# Computed mutants of a five-helix minibinder against a PTS EIIB type-1 domain

Target, PTS EIIB type-1 domain-containing protein (Terrabacteria group): MIGKLNLATPGRLGNYTDDNADDSAADAKTEKKADKKADNGQAERIIALLGGRENIVLVDACMTRLRVTVKDPAKVADLAAWKAEGALSLLVKGDGIQAVYGPKADVLKSDINDIL

Starting binder, 91 residues: SRERILRLLLRVLERLGDREFAESLRGKSGEEIASEVAAWLDKNYPRYSVARQAIAQLREIARNAGLYSDETIIAIVFGLVEVVAEDLDES

Backbone model:
């Protein structure tokens, strides 16, 4: 029933369970280290999904999403390719790309910006 | 936690102008929440392209709810609704 069996998304990516604390830093502590090791090539693959370094204007994150501004949205890969790289959802409007990754979105933002 | 993410979702739905709908989601499963939020977006923003994208994905998630924890589903719902809300603020 509710909360009884929490199959996070495949692997440890989507576990937003922090605990019971309101406003705790749980997303920062829960899965970052393990996901960071598993994700070392993922940032490069996400850059490719975005059409490459030259296509990226800004990579940000908010809660559970990557928020990316690109120069040419036609170079951004389709939803199926993003899901293959662990995205749960993808929304595109104009030059704005939003990919839902769950609580690891902030880590992905940092990883991507580290190699841009 | 599920409760924190649900509160965030309810807050963004209230910001979009429907406190009664937001409150109606309390106590529901992630599957029910995904399905009902998709219907709510379809009713209130039927021609808005970002909402159309969110609706399609919410319905797929509800159909495949067994693949995800309840908390994960609610986090996805929150993320999609938040994108819609941000985009409305910018338009």
């Amino acid at each position: 029933m509710i909360g009884k069996l929490n199959l996070a998304t495949p692997g440890r990516l989507g576990n937003y369970t922090d605990d019971n604390a309101d406003d705790s830093a749980a997303d920062a502590k829960t899965e970052k280290k393990a996901d960071k090791k598993a994700d070392n090539g993922q940032a490069e693959r996400i850059i490719a999904l975005l059409g490459g370094r030259e296509n990226i204007v800004l990579v940000d994150a908010c809660m559970t999403r990557l928020r990316v501004t690109v120069k040419d949205p036609a170079k951004v890969a389709d939803l199926a390719a993003w899901k293959a790289e662990g995205a749960l959802s993808l929304l595109v409007k104009g030059d704005g790309i939003q990919a839902v990754y769950g609580p690891k979105a902030d880590v992905l933002k940092s990883d991507i910006n580290d190699i841009l | 936690s599920r409760e924190r993410i649900l509160r965030l979702l309810l807050r963004v739905l209230e910001r979009l102008g429907d406190r009664e709908f937001a409150e109606s989601l309390r106590g529901k499963s992630g599957e029910e929440i995904a399905s009902e939020v998709a219907a709510w977006l379809d009713k209130n923003y039927p021609r808005y392209s970002v909402a159309r994208q969110a609706i399609a994905q919410l319905r797929e998630i509800a159909r495949n709810a067994g693949l995800y924890s309840d908390e994960t589903i609610i986090a996805i719902v929150f993320g999609l609704v938040e994108v819609v809300a941000e985009d409305l603020d910018e338009s």

## The target site

EIIB domains relay a phosphoryl group to incoming sugar during bacterial uptake. All the structures and outcomes described here were computed; none was measured in an experiment.

The binder faced a strand-rich surface of the target. Its nonpolar centre included the target's Leu88 and Leu91, with Met63 in a neighbouring loop. Positive charges surrounded this centre: Arg65, Arg67 and Lys93 on strands, and Lys83 on a helix. Ser89, Leu90 and Val92 offered hydrogen-bonding groups along the strand.

In the starting model, binder helices 4 and 5 did most of the work. On helix 4, Val50 packed against Lys93, Gln53 and Gln57 hydrogen-bonded to the strand, and Glu60 formed a salt bridge with Lys83. On helix 5, Ile76, Phe78, Leu80 and Val83 covered nonpolar surface, while Glu82, Glu86 and Asp87 paired with Arg65, Arg67 and Lys93. Helix 1 added Leu8, against Met63.

## Helix 5 and the start of the chain

The first mutant carried Thr72→Gln and Glu82→Asp, both on binder helix 5. It was predicted to be neutral, and the starting design was kept. Residue 72 had no lasting target contact before or after. Asp82 preserved both the packing and the salt bridge that Glu82 had made with target Arg65, probably because the two side chains share a negative charge. The pose shifted, and binder Gln57 lost its hydrogen bond to and packing on Ser89.

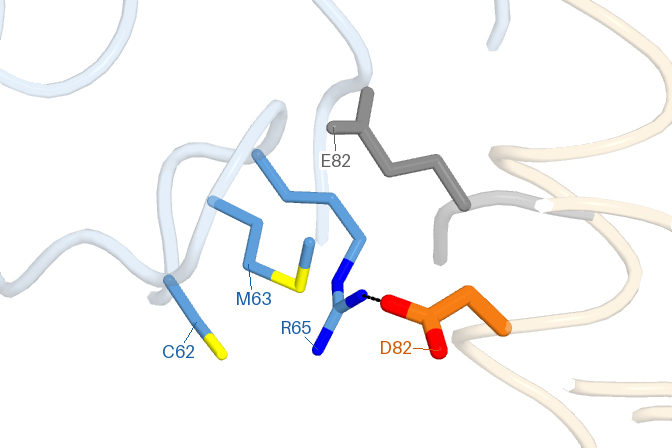
Close-up of Glu82→Asp with target residues Cys62, Met63 and Arg65; the old side chain is gray, the new one orange and the target's residues blue. Throughout, dashed lines are the polar contacts of just the one model drawn; only those that persist from model to model count as bonds in the text.

The next mutant combined Arg4→Leu on helix 1 with Lys28→Leu in a loop. It ranked about level with the starting design, which was again retained. Arg4 had only brushed target Asp23 and Met63, and Leu4 made no lasting contact. Residue 28 was away from the target in both models. With so little interface involved, a small effect is unsurprising.

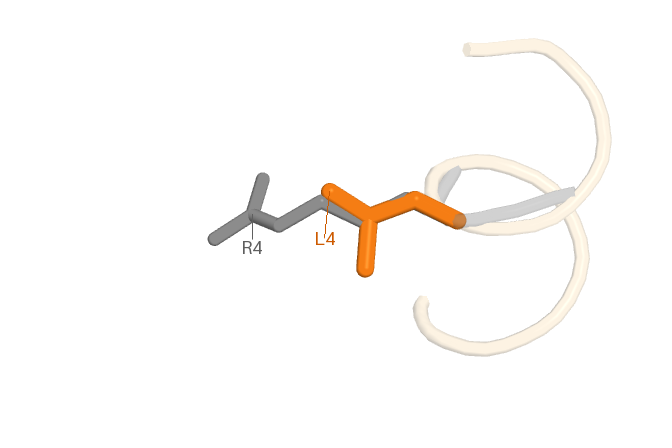
Close-up of Arg4→Leu, with the old binder laid onto the new pose; no target residue is close enough to be drawn.

Another mutant brought together Glu3→Arg on helix 1 and Ala75→Ile and Glu82→Asp on helix 5. It ranked far better, and all three substitutions were carried forward. Arg3 now packed against target Thr17, where Glu3 had made no steady contact. Ala75 had lightly touched Thr64; Ile75 also reached Leu88, Val100, Gly102 and Pro103, though still lightly. Asp82 kept its pairing with Arg65. Thr72 gained packing on Leu88, while Gln57 lost its contacts with Ser89. The larger nonpolar side chain at 75 may have helped, but the three changes were not separated.

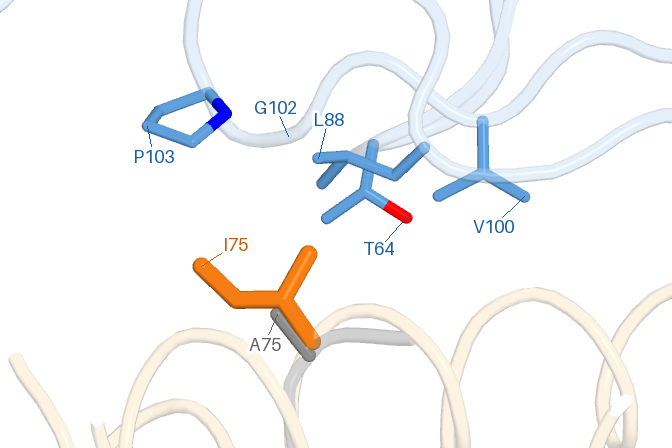
Close-up of Ala75→Ile, with the old binder laid onto the new pose and target residues Thr64, Leu88, Val100, Gly102 and Pro103.

## The nonpolar centre between helices 4 and 5

Three substitutions were then made together: Ala54→Phe on helix 4, and Phe78→Ile and Val83→Gln on helix 5. The mutant was predicted to be strongly deleterious, so none was kept. Before the change, Ala54 lay lightly against target Leu91, Phe78 packed on Met63, and Val83 covered Arg65, Leu91 and Gln98. The mutant could not be placed reliably, so its new contacts cannot be read. Phe54 may have been too bulky beside Leu91, but any of the three could have contributed.

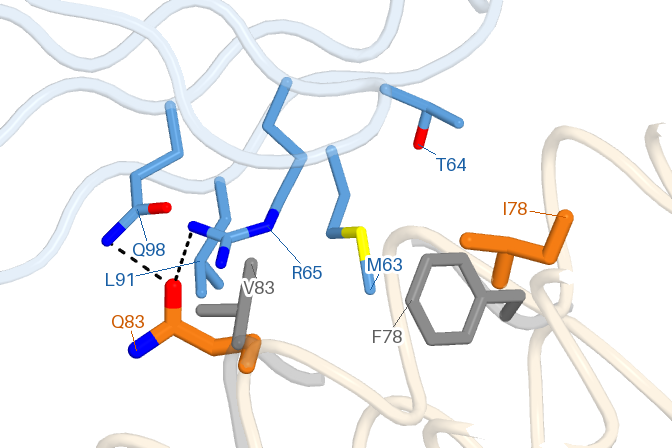
Close-up of Val83→Gln and Phe78→Ile with target residues Met63, Thr64, Arg65, Leu91 and Gln98.

The following mutant had Leu10→Phe on helix 1, Gln57→Met on helix 4 and Ile75→Ala on helix 5. The modelled interface deteriorated severely, and the best design so far stood. Leu10 had no steady target contact. The side chain of Gln57 had hydrogen-bonded to the backbone of target Leu90, and Ile75 had touched several residues lightly. No dependable arrangement emerged for the mutant. Methionine lacks glutamine's amide, a plausible cost at 57, but the effects of the three changes cannot be divided.

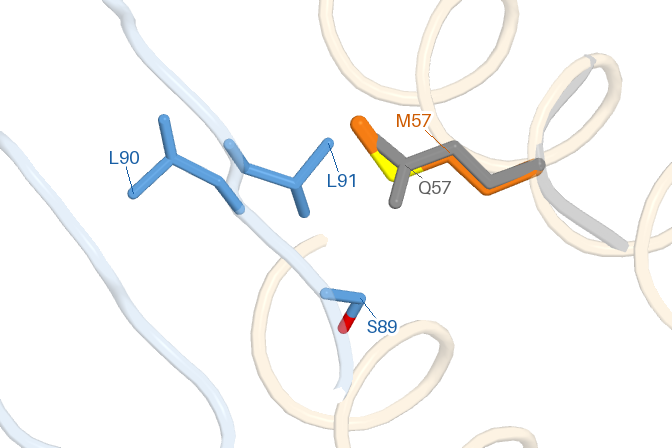
Close-up of Gln57→Met, with the mutant laid onto the earlier design's pose and target residues Ser89, Leu90 and Leu91.

## The edge near Leu91 and Lys93

Val50→Leu, on helix 4, was tested alone. This mutant ranked better, and Leu50 entered the best design so far. Val50 had packed on target Lys93; Leu50 packed on both Lys93 and Leu91 as the pose shifted. Leucine's larger nonpolar side chain probably allowed it to cover more of this edge.

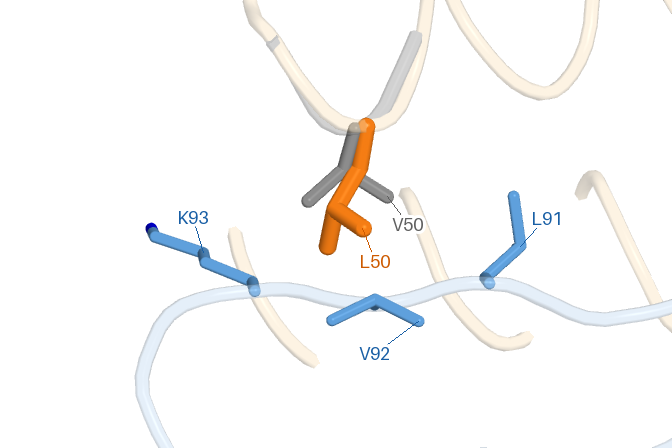
Close-up of Val50→Leu, with the old binder laid onto the new pose and target residues Leu91, Val92 and Lys93.

The next mutant combined Arg3→His on helix 1, Ser49→Gly on helix 4 and Tyr68→His in a loop. It ranked far worse, and all three substitutions were dropped. Ser49 had only grazed target Lys93, while Arg3 and Tyr68 had no lasting contact in this version of the design. The model gave no trustworthy pose for the mutant. The earlier contacts do not explain so large a loss, although glycine's tendency to loosen helices may have played a part.

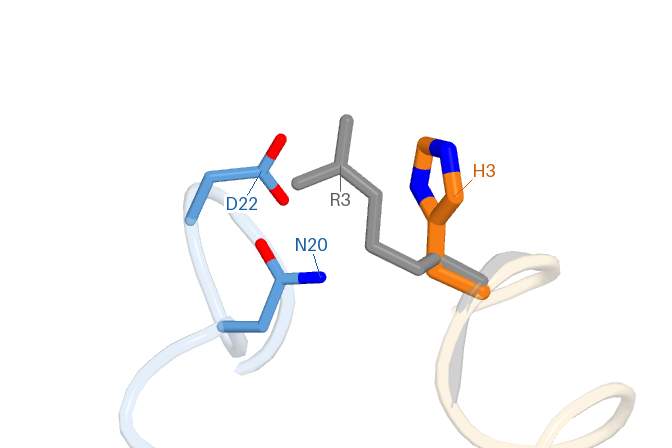
Close-up of Arg3→His, with the mutant laid onto the earlier design's pose and target residues Asn20 and Asp22.

Gln53→Phe, also on helix 4, was examined by itself. It was predicted to diminish binding greatly and was not adopted. Gln53 had packed on target Leu91 and used its side chain to hydrogen-bond to the backbone of Val92. Phe53 retained only a faint touch on Leu91. Gln57 gained a hydrogen bond to Ser89, but Leu80 lost its packing there. Phenylalanine's inability to replace the polar contact with Val92 is a likely reason for the decline.

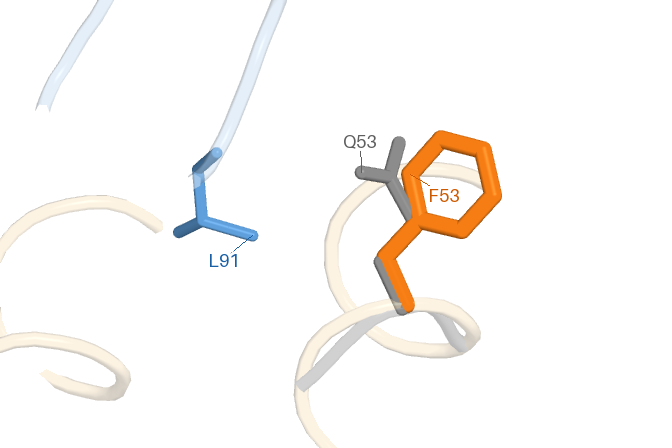
Close-up of Gln53→Phe, with the old binder laid onto the new pose and target residue Leu91.

Arg4→Tyr on helix 1 was paired with Ala54→Asn on helix 4. The mutant ranked far worse, leaving the best design so far unchanged. Arg4 had no steady partner, whereas Ala54 lightly touched target Leu91. The mutant's position at the interface was too uncertain to interpret. Asparagine is larger and more polar than alanine, which may have been unfavourable beside Leu91, but the pair was not separated.

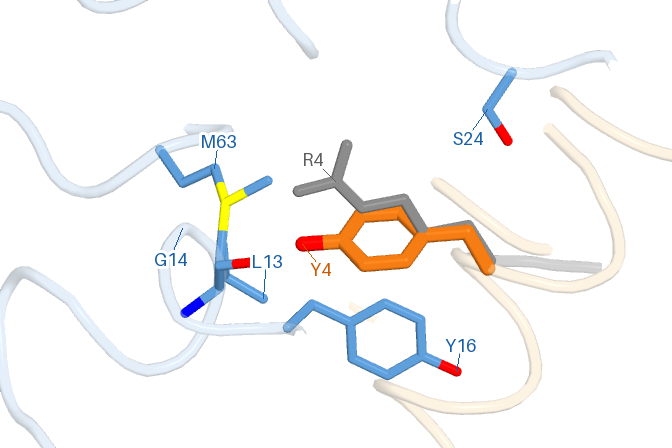
Close-up of Arg4→Tyr, with the mutant laid onto the earlier design's pose and target residues Leu13, Gly14, Tyr16, Ser24 and Met63.

Asp87→Ser, near the end of helix 5, was another single substitution. It was predicted to be strongly deleterious, and Asp87 remained. Asp87 had packed on target Lys93 and formed a salt bridge with it. No firm model of the mutant's contacts was obtained. Serine is uncharged and cannot restore that salt bridge, which probably accounts for at least part of the loss.

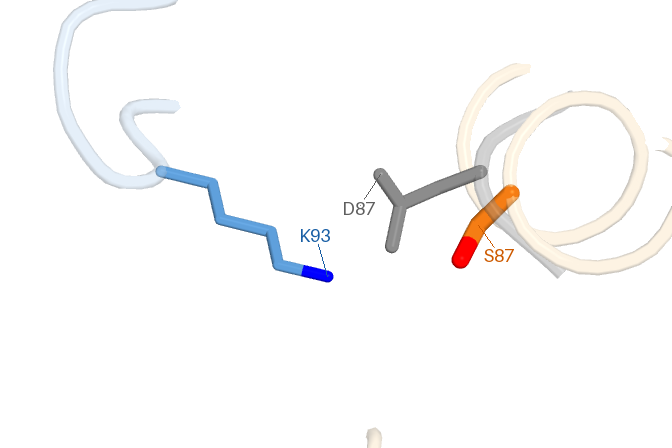
Close-up of Asp87→Ser, with the mutant laid onto the earlier design's pose and target residue Lys93.

## Helix 1 and the charged helix faces

One mutant joined Arg4→Tyr and Arg15→Tyr on helix 1 to Val83→Ala on helix 5. It was predicted to be neutral overall, and the best design so far was kept. Tyr4 lightly touched target Asp27 and Met63; residue 15 had no lasting contact in either form. Ala83 kept Val83's packing on Arg65 but lost Leu91 and Gln98. Elsewhere, Leu50 lost Lys93 and Gln57 lost Leu79, while binder Glu90 formed a salt bridge with Arg67. That new charge pair may have offset some of the losses.

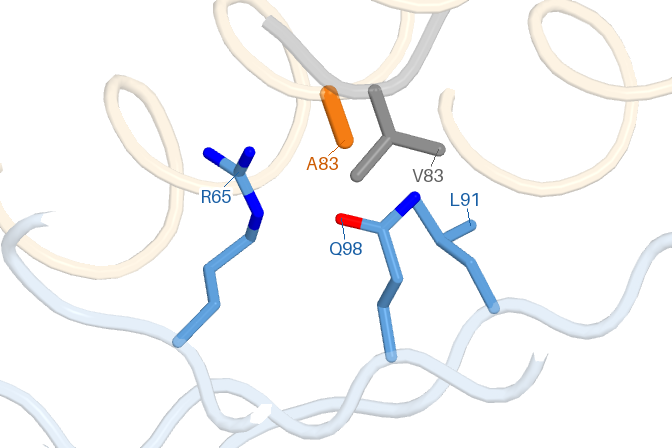
Close-up of Val83→Ala with target residues Arg65, Leu91 and Gln98.

Thr72→Gln was then tested alone on helix 5. Its rank was essentially unchanged, and Thr72 was retained. Threonine and glutamine both lay lightly against target Leu88, so the modelled contact offered little reason to prefer either.

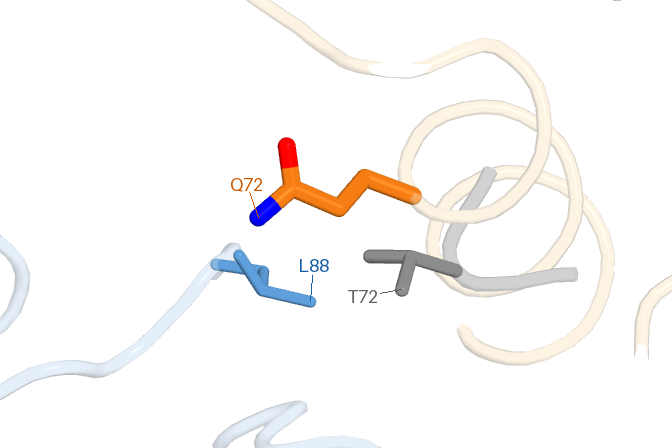
Close-up of Thr72→Gln with target residue Leu88.

Next came Gln53→Leu and Glu60→Trp on helix 4, together with Asp87→Pro on helix 5. The modelled interface deteriorated severely, and none of the three was carried forward. Gln53 had bonded to the backbone of target Val92, Glu60 had paired with Lys83, and Asp87 with Lys93. The mutant's binding pose remained unresolved. The new side chains could not supply the lost negative charges, a probable handicap, though the combination hides each individual effect.

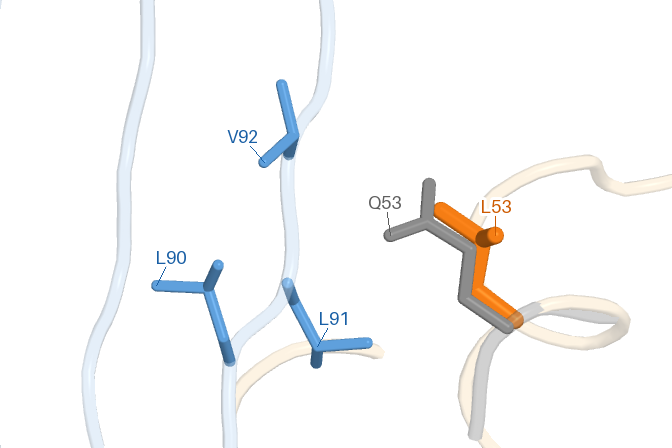
Close-up of Gln53→Leu, with the mutant laid onto the earlier design's pose and target residues Leu90, Leu91 and Val92.

Arg15→Pro on helix 1 was combined with Glu60→Arg on helix 4. The mutant ranked far worse, and both original residues stayed. Residue 15 had no steady target contact before or after. Glu60's salt bridge with target Lys83 gave way to two positive charges near each other, a likely source of repulsion. Gln57 also lost packing on Leu79, and Asp82 lost packing on Arg65. Because proline was introduced into helix 1 at the same time, the loss cannot be assigned to Arg60 alone.

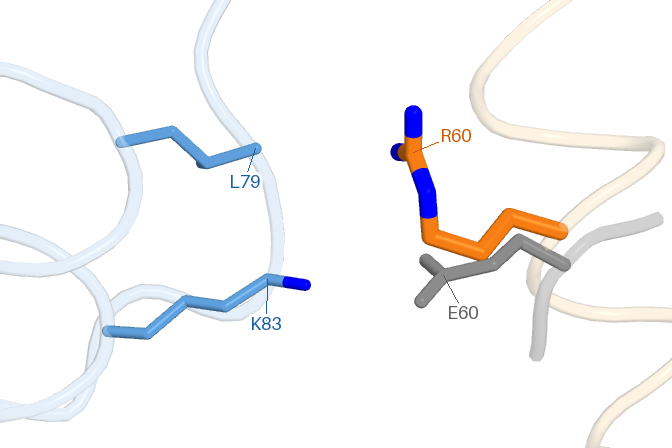
Close-up of Glu60→Arg with target residues Leu79 and Lys83.

## The Thr64–Arg65 edge and the Ser89–Leu90 strand

Gly79→Ser and Val83→Ala were introduced together on helix 5. The mutant ranked better, and both substitutions joined the best design so far. Gly79 had only skimmed target Thr64, Arg65 and Val100. Ser79 hydrogen-bonded to Thr64, used its backbone to hydrogen-bond to Arg65, and packed on Arg65 and Val100. Ala83 kept Arg65 but gave up Leu91 and Gln98. The pose shifted, and Gln57 regained its hydrogen bond to and packing on Ser89. Serine's added polar side chain may have helped, but the pair was not split.

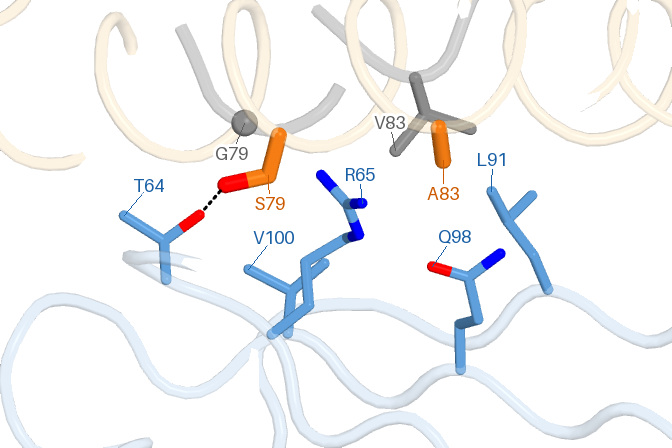
Close-up of Val83→Ala and Gly79→Ser with target residues Thr64, Arg65, Leu91, Gln98 and Val100.

The next mutant contained Arg4→Met on helix 1, Gln57→Arg on helix 4 and Asp70→Glu on helix 5. It was predicted to diminish binding greatly, and all three were set aside. Arg4 had only grazed target Asp22, and Met4 had no steady contact; nor did residue 70 in either form. Gln57 had packed on Leu79 and Ser89 and hydrogen-bonded to Ser89 and the backbone of Leu90, but Arg57 merely brushed Leu79 and Ser89. In the shifted pose, Leu50 lost Lys93 and Gln53 lost Leu91. The clearest contact losses were on helix 4, though the outcome belonged to the combination.

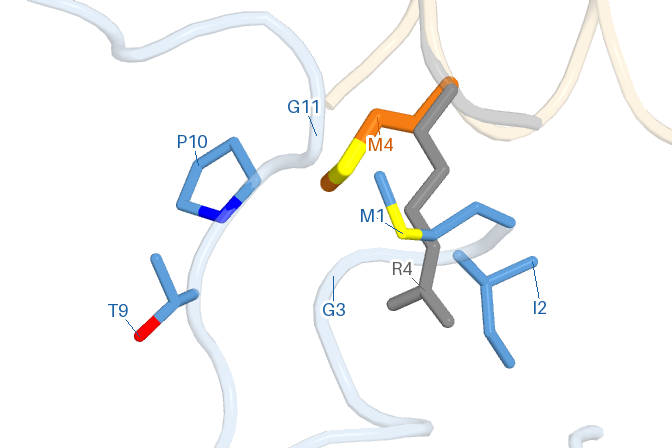
Close-up of Arg4→Met, with the old binder laid onto the new pose and target residues including Met1, Ile2, Thr9 and Pro10.

Thr72→Gln was tried again, now alongside Ser79 and Ala83. It was once more predicted to be neutral, and Thr72 stayed. Thr72 had packed on target Leu88; Gln72 touched it only lightly. The pose shifted, with Leu50 losing Lys93 and Gln57 losing its packing on Ser89. These weaker contacts do not explain why the rank held steady.

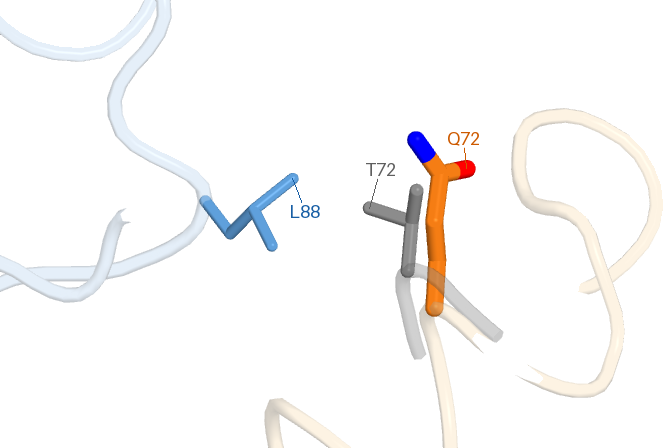
Close-up of Thr72→Gln with target residue Leu88.

Gln57→Arg was tested alone. It ranked far worse and was rejected. As in the triple mutant, Arg57 lost the hydrogen bonds to target Ser89 and Leu90 and only grazed Leu79 and Ser89. The shifted pose again cost Leu50 its packing on Lys93 and Gln53 its packing on Leu91. Arginine's larger, positively charged side chain was probably a poor substitute for glutamine here.

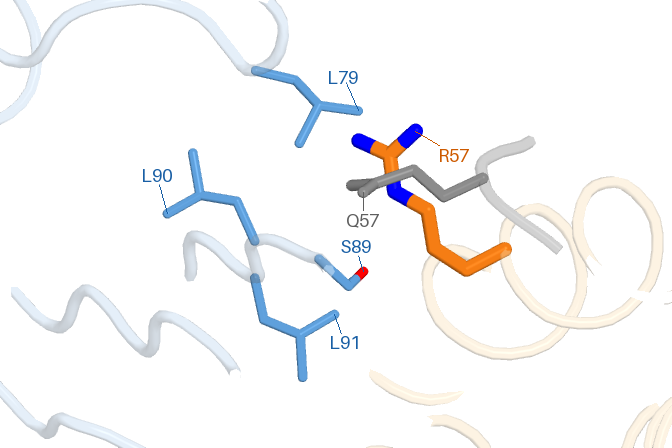
Close-up of Gln57→Arg with target residues Leu79, Ser89, Leu90 and Leu91.

## The selected design

The overall best design was the one carrying Glu3→Arg, Val50→Leu, Ala75→Ile, Gly79→Ser, Glu82→Asp and Val83→Ala. It ranked far better than the start, and its interface was modelled with confidence.

Selected binder: SRRRILRLLLRVLERLGDREFAESLRGKSGEEIASEVAAWLDKNYPRYSLARQAIAQLREIARNAGLYSDETIIIIVFSLVDAVAEDLDES

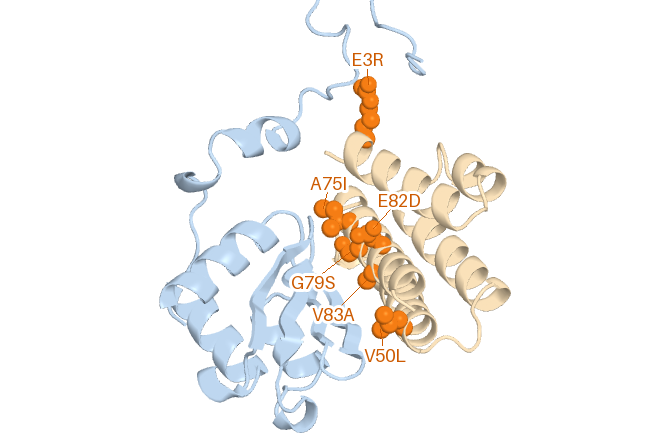
The whole final complex, with the target pale blue, the binder pale orange and the side chains that differ from the start shown as orange spheres.

## What this target wants from a binder

The predictions favor two neighbouring helices that cover the target's nonpolar strand surface and place negative charges opposite its basic rim.

On helix 4, position 50 favored leucine over valine, reaching both Leu91 and Lys93. Positions 53 and 57 favored glutamine, whose side chain could pack and hydrogen-bond to the strand; phenylalanine at 53 and arginine at 57 each failed alone. Position 54 probably needs a small residue, although its larger replacements were tested only in combinations. An acid at 60 suits Lys83, but that position was never isolated either.

On helix 5, aspartate at 87 had the clearest support, opposite Lys93. Position 82 appeared to accept either acid near Arg65. Glu86 paired with Arg65 and Arg67 and was never varied. Isoleucine at 75 and serine at 79 appeared in improved combinations, so their separate value remains uncertain. Alanine at 83 was tolerated, and threonine and glutamine were interchangeable at 72. Ile76, Phe78 and Leu80 supplied nonpolar cover, but only Phe78 was varied, and never alone.

Position 4 on helix 1 looked permissive, since leucine and tyrosine there each appeared in a neutral mutant. The main things to avoid are removing the negative charge opposite Lys93, placing a positive charge near Lys83, and giving up the glutamine contacts along the strand.